# Fitting a Nanobody to a Helix and a Strand

An exposed nonpolar surface bordered by charges poses a chemical problem: a binder has to cover the greasy side chains without cutting off their charged neighbors from water or a partner. The site considered here, on a protein adenylyltransferase from Methanobacterium subterraneum, spreads this mixture across a helix and a nearby strand.

Target sequence: MKREIREQVEKFLEKQDAVVLSYLFGSVAQQRAGKLSDVDLAVYLDETLNSYEKFDLELGLLSDLGDIIGTDRVDLVVMNDAPISLNFEVINANHPLFIRDKDL

Starting nanobody (VHH): QVQLVESGGGLVQAGGSLRLSCAASGSTSGIDRMGWYRQAPGKERELVAAIYVDDDEAYYADSVKGRFTISRDNAKNTVYLQMNSLKPEDTAVYYCAAILGLGGRAYWGQGTQVTVSS

The predicted pose of the binder on its target:
């Protein structure tokens, strides 16, 4: 992912108050991506969101991130609901996009 | 791939009713949630209603509670939005959306216009 696009993604995610953590993972994070590669993103969301709010946020993120990145091949993991094995893969790849500083 | 096809939009007078349909086809077994969102010119998109495939639990925007009902036909992979007591502010393009399960992708239909005249 180009640095300019990554910076736009990071600024976009910072503006989403309910996004606590965000990561890039998969082939794009490891710089092995081709034109047909998926962009794999993960977010940890505010625990207080109900199911409607999470669905609404997830749809908005996918739509807006697709526009920013310029592809509809964007997959999003909501880490709050993900199995431990997938969350381990995300964290082990260690490509954070945005980490919100709470309690300031 | 999942394809979503909306139908049922149109012109209706205030106080009237419409029923939107969204048929899902393709690799539909992974769909976890389906819903309807709408966007009017100059406004932000709004999630109107959502339904979870496993238990048919439904959620609504406050602006449509008591007037709109989302439902699903498991056998046909089809989601419906029954819209009653329509108001001019309900005028928008209505989009069906589906989200695949964990780590999945969203799919959207092309939208269907709903116009509510006073």

Every structure and outcome described here is computed rather than measured. Numbering runs sequentially along each chain and follows no antibody scheme.

At the start, binder Leu47, Ile99 and Trp108 cover the target helix around Phe55 and Leu59, and binder Arg33 pairs with target Glu58. In the binder's CDR3 loop, Gly104 makes a backbone hydrogen bond to target Leu76, while Arg105 forms salt bridges with target Asp38 and Asp75. Each round makes substitutions in the incumbent, the best binder so far.

## CDR3 and the surface facing the helix

Problem 1. How does Gly35Tyr + Tyr59Phe + Leu102Phe + Ala106Glu compare with the starting design?

Solution. The set is predicted to be neutral and is not kept. Binder Tyr35 and Phe59 gain packing against target Phe55, and Phe102 covers target Ala82, Pro83 and Leu86 as leucine did. However, binder Glu106 only grazes target Leu62, and binder Ala97 and Ile99 lose target Leu59. Gains and losses may cancel.

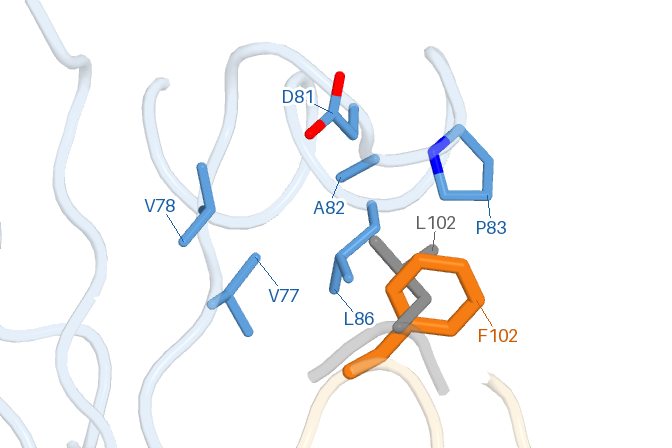
Leu102Phe near target Ala82, Pro83 and Leu86, with the old side chain gray, the new one orange and target residues blue. These views use one predicted model apiece and draw its polar contacts as dashes; only those that persist from model to model count as bonds in the text.

Problem 2. What follows from Gly35Glu + Ala50Val + Leu102Met + Gly104Phe?

Solution. Predicted affinity falls sharply, and no reliable binding geometry emerges. Binder Glu35 would put a charge beside target Phe55, and Phe104 might crowd the target strand, but neither explanation is tested alone.

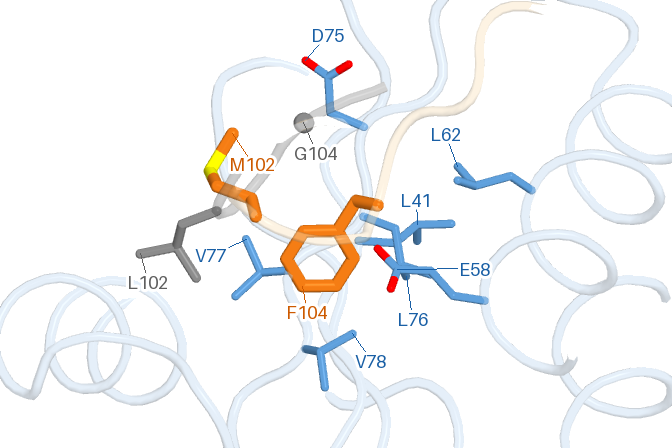
Gly104Phe + Leu102Met, laid onto the earlier design's pose, near target Glu58, Leu62 and Leu76.

Problem 3. What does Gly103Asn + Arg105Leu + Ala106Leu do?

Solution. It is strongly disfavored by the calculation, which cannot place the binder with confidence. Leucine at 105 cannot reproduce arginine's salt bridges to target Asp38 and Asp75, a plausible part of the cost.

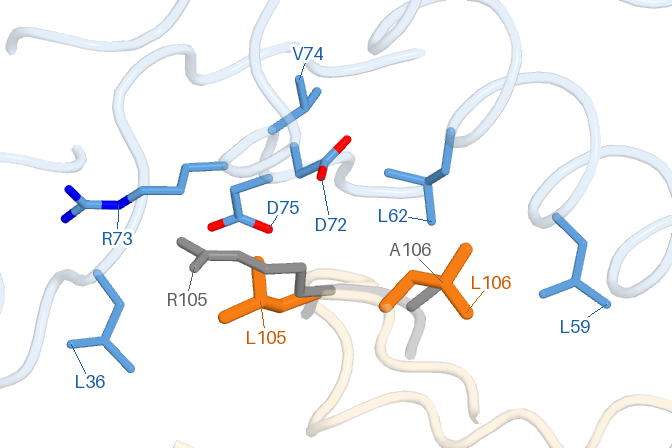
Arg105Leu + Ala106Leu beside target Leu62, Arg73 and Asp75.

Problem 4. And Tyr52Thr + Gly103Asn + Arg105Leu?

Solution. Predicted affinity decreases, again without a dependable pose. The arginine's charge is gone, as is the binder ring that rested on target Ser51. The drop is smaller than in round 3, which hints that Leu106 was an added burden there, although Tyr52Thr clouds the comparison.

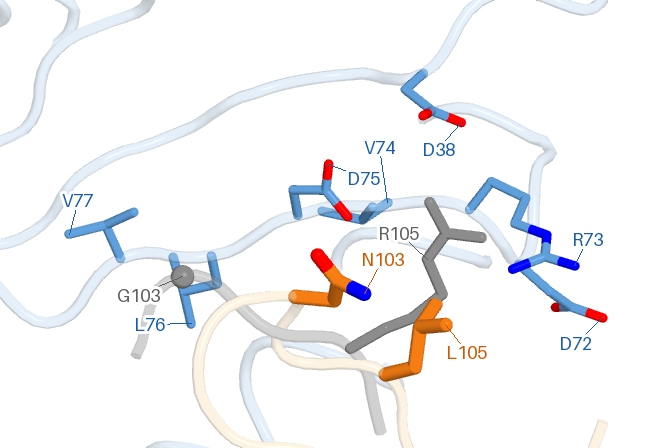
Arg105Leu + Gly103Asn beside target Asp38, Asp75 and Leu76.

Problem 5. How does Tyr59Asp + Ile99Ala + Leu102Met + Gly104Pro fare?

Solution. It is predicted to be highly deleterious, and the complex is too uncertain to read contacts from. Chemically, binder Asp59 and Ala99 offer the helix less nonpolar surface, while Pro104 lacks a backbone NH and could disturb the pairing with target Leu76.

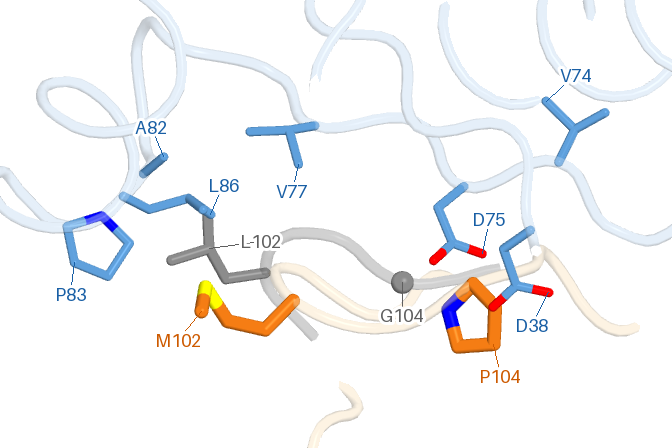
Leu102Met + Gly104Pro near target Asp75, Val77 and Leu86.

## Along the target strand

Problem 6. What is the effect of Tyr59Ser + Ile99Val + Gly104Leu + Arg105Asn?

Solution. Predicted affinity falls, so the starting design remains the incumbent. Binder Leu104 keeps the backbone bond and adds packing on target Val77. Binder Asn105, though, makes neither of arginine's salt bridges, and Ser59 gives up target Ser51. These losses probably outweigh the addition.

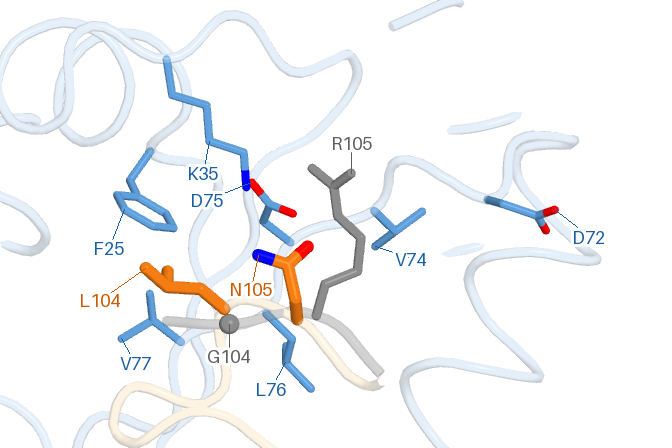
Gly104Leu + Arg105Asn beside target Asp75, Leu76 and Val77.

Problem 7. What happens with Gly103Pro alone?

Solution. Predicted affinity rises, and this variant becomes the incumbent. Glycine only brushed the target strand, whereas proline rests against target Asp75. Its ring also restricts the backbone, which may hold the loop ready for the neighboring hydrogen bond.

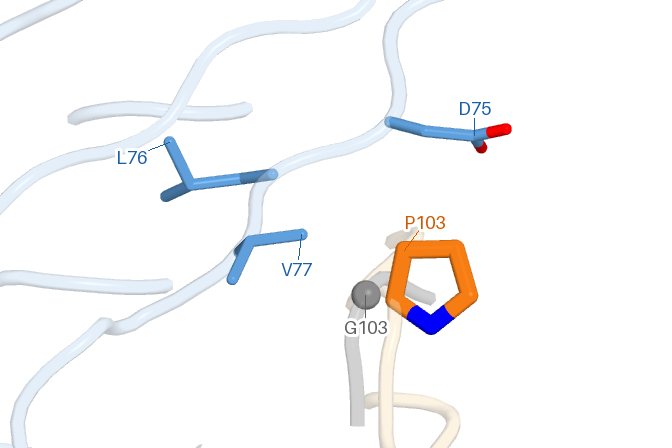
Gly103Pro beside target Asp75, Leu76 and Val77.

Problem 8. With Pro103 in place, what does Ile99Leu + Leu100Val + Gly104Leu do?

Solution. Predicted affinity is essentially unchanged, and the incumbent stays. Binder Leu99 still covers target Phe55 and Leu59 but lets go of Glu58, which binder Leu104 picks up, so packing seems merely redistributed. Binder position 100 makes no lasting contact before or after.

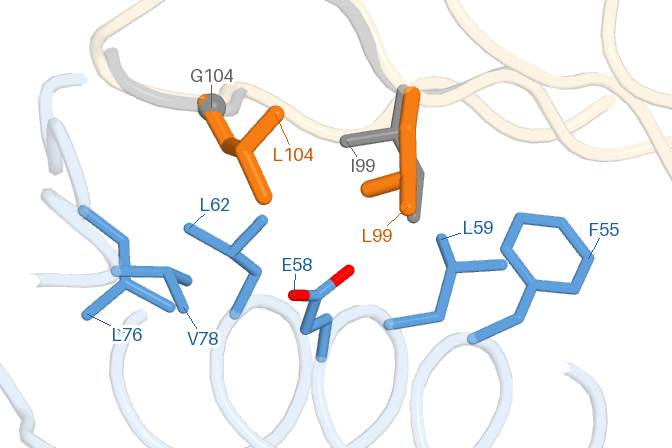
Gly104Leu + Ile99Leu near target Phe55, Glu58, Leu59 and Leu76.

Problem 9. Where does Tyr52Arg + Pro103Thr + Arg105His land?

Solution. It is predicted to be neutral and is set aside. Binder His105 trades the salt bridges for hydrogen bonds to target Asp75 and the Val74 backbone, suggesting that well-placed polar contacts can stand in for them. Binder Arg52, Thr103 and Leu102 all lose contact, however, so the contacts do not fully explain the tie.

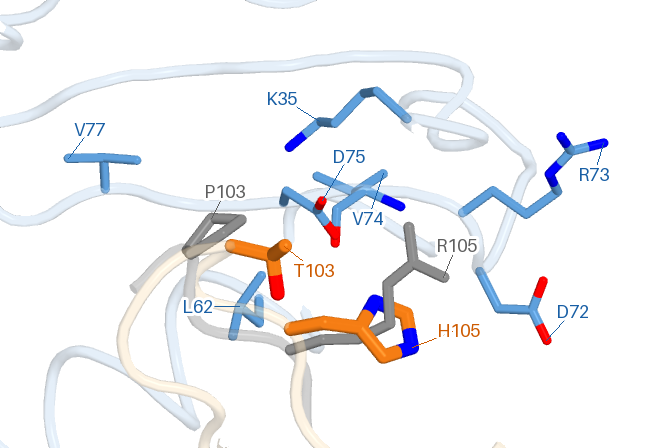
Arg105His + Pro103Thr beside target Arg73, Val74 and Asp75.

## Between helix and strand

Problem 10. What comes of Met34Arg + Ile99Arg + Ala106Ser?

Solution. The calculation disfavors it. Binder Arg99 gains a salt bridge to target Glu58 and a hydrogen bond to the Leu76 backbone, but stops packing on Phe55. Binder positions 34 and 106 contact the target much as before. Burying charge may cost more than the new bonds repay.

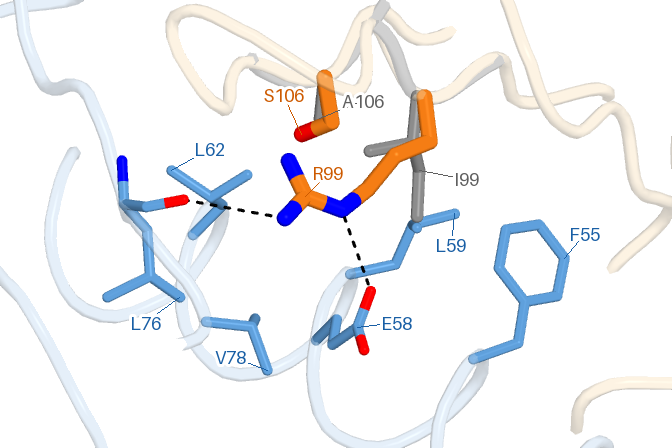
Ile99Arg + Ala106Ser near target Phe55, Glu58, Leu62 and Leu76.

Problem 11. How does Ala50Gly + Asp56Gly + Gly104Leu + Ala106Gly fare?

Solution. It is predicted to be beneficial, and all four substitutions are carried forward. Binder Leu104 keeps its backbone bond and nestles among target Glu58, Leu62, Leu76 and Val78. Binder Gly50 and Gly106 surrender packing on target Phe55 and Leu62, respectively, while binder position 56 has no steady contact. Leu104 brought no net gain in rounds 6 and 8, so its surroundings probably matter; Gly106 may give it room.

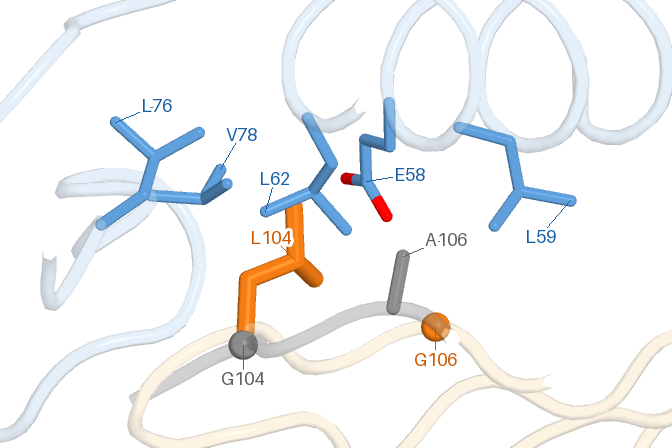
Gly104Leu + Ala106Gly among target Glu58, Leu62, Leu76 and Val78.

Problem 12. What about Ile99Leu + Leu100Val + Leu102Pro?

Solution. Predicted affinity increases, making this the incumbent. The contacts do not show why: binder Leu99 covers target Phe55 and Leu59 as isoleucine did, Val100 stays out of contact, and Pro102 abandons target Val77, Pro83 and Leu86. Consecutive prolines might stiffen CDR3 in a useful shape.

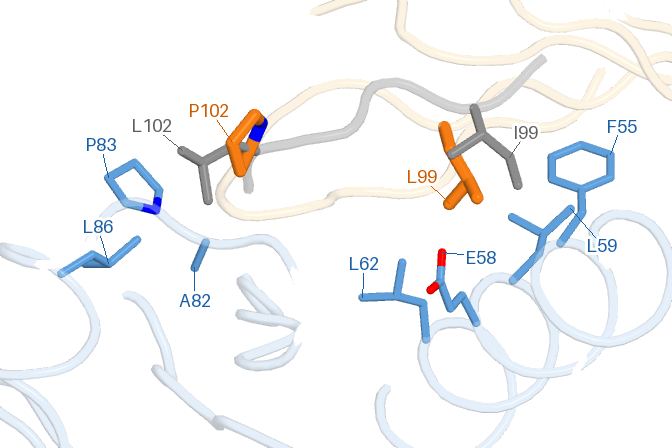
Ile99Leu + Leu102Pro with target Phe55, Leu59, Pro83 and Leu86.

## CDR2, CDR3 and the rim of the site

Problem 13. What does Thr28Ile + Glu57Asp + Ala58Gly + Pro103Arg do?

Solution. Predicted affinity holds level, and the incumbent is retained. Binder Arg103 forms salt bridges with target Asp40 and Glu89, but the shorter Asp57 loses a hydrogen bond to target Ser51. Binder positions 28 and 58 make no steady contact. Losing that bond and proline's rigidity may offset the new charge pairs.

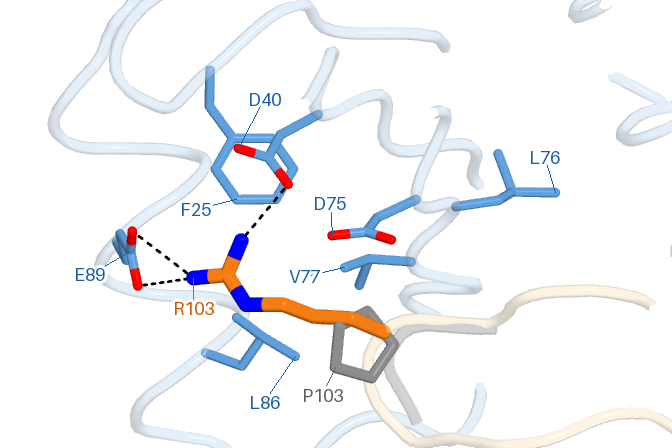
Pro103Arg near target Phe25, Asp40, Asp75 and Glu89.

Problem 14. How does Gly50His + Glu57Leu + Leu99Ile compare?

Solution. This round is predicted to be neutral and is not adopted. Binder His50 packs on target Phe55 and hydrogen-bonds to Ser51, perhaps making up for the bond that Leu57 cannot form and for packing lost by binder Tyr52 and Tyr59. Either isomer at 99 covers target Phe55 and Leu59.

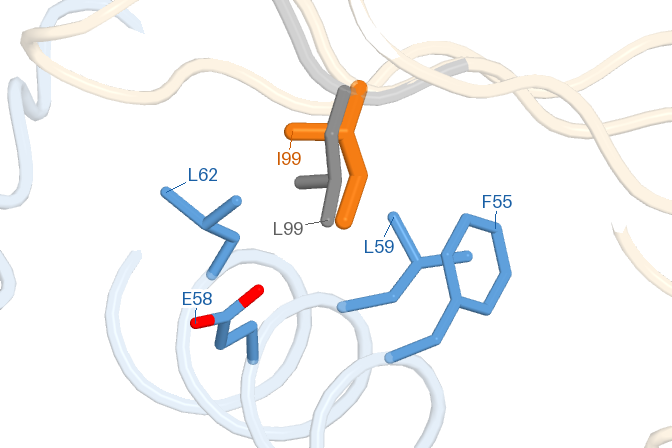
Leu99Ile beside target Phe55, Glu58, Leu59 and Leu62.

Problem 15. What follows from Gly50Phe + Pro103Trp + Gly106Trp?

Solution. Predicted affinity drops steeply, leaving no trustworthy arrangement of the two proteins. Three large aromatics replace compact residues close to the target, so crowding is a reasonable guess, though none can be singled out.

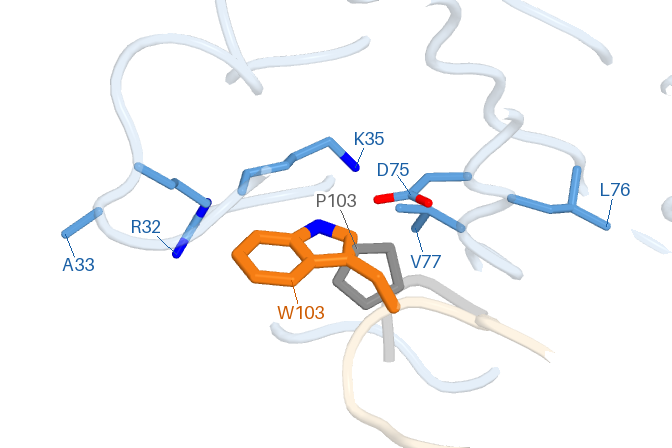
Pro103Trp near target Lys35, Asp75 and Val77.

Problem 16. What is the effect of Tyr52Leu + Tyr59Arg + Pro103Leu + Arg105Lys?

Solution. The set is predicted to be deleterious. Binder Lys105 pairs with target Asp75 but not Asp38, possibly because it lacks arginine's broad, forked tip. Binder Leu103 loses proline's packing on target Asp75, and Arg59 leaves target Ser51 and Phe55. Binder Leu52 still touches target Ser51.

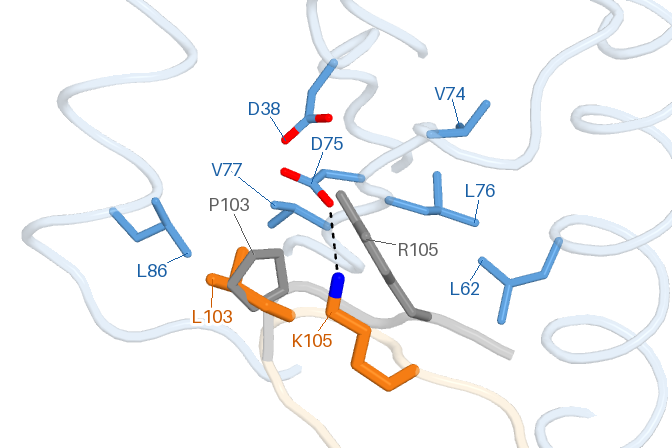
Arg105Lys + Pro103Leu beside target Asp38, Asp75 and Val77.

## CDR1 opposite the helix

Problem 17. What happens with Gly35Leu alone?

Solution. It is strongly disfavored by the calculation. Leucine packs on target Phe55 and Leu59, where glycine hardly reached, yet binder Tyr52 and Glu57 lose target Ser51, and binder Tyr59 loses target Tyr52. The side chain may shift how the helix sits. Size alone is not the explanation, since tyrosine was tolerated here in the different setting of round 1.

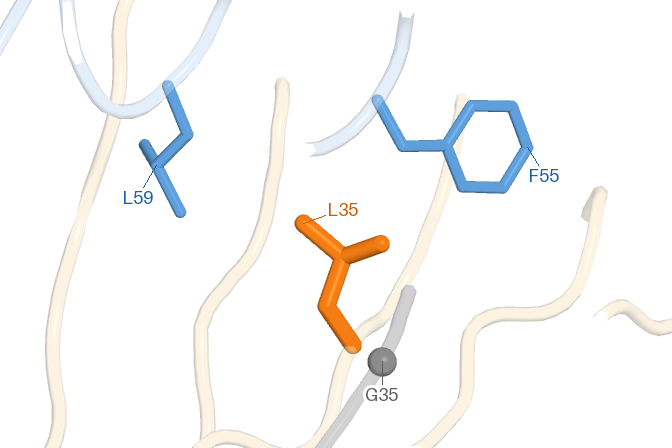
Gly35Leu beside target Phe55 and Leu59.

## The whole interface

The best design overall comes from round 12 and carries Ala50Gly + Asp56Gly + Ile99Leu + Leu100Val + Leu102Pro + Gly103Pro + Gly104Leu + Ala106Gly. It is strongly favored over the start, and its interface is modelled with confidence.

Final sequence: QVQLVESGGGLVQAGGSLRLSCAASGSTSGIDRMGWYRQAPGKERELVAGIYVDDGEAYYADSVKGRFTISRDNAKNTVYLQMNSLKPEDTAVYYCAALVGPPLRGYWGQGTQVTVSS

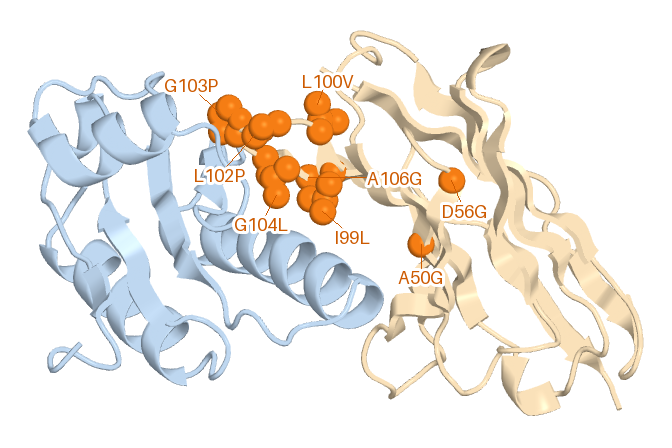
The final complex, with the target pale blue, the binder pale orange and side chains that differ from the start as orange spheres.

Along the helix, the predictions favor nonpolar cover for target Tyr52, Phe55 and Leu59, supplied by binder Leu47, Tyr59, Trp108 and leucine or isoleucine at 99. Polar partners surround this patch: binder Arg33, Tyr37 and Glu57 meet target Glu58, Asp56 and Ser51, respectively.

Along the strand, they favor binder Pro103, the only gain traced to a single substitution, and a backbone bond from 104 to target Leu76, with Leu104 doing best in designs that also carry Gly106. Binder Arg105 spans target Asp38 and Asp75, and among its replacements only histidine appears in a variant that holds level.

The predictions argue against leucine at binder position 35. Less certainly, because the substitutions came in groups, they also argue against arginine or alanine at 99, proline or phenylalanine at 104, and large nonpolar residues at 106. Added contacts are not reliably favored when they come at the expense of those already in place.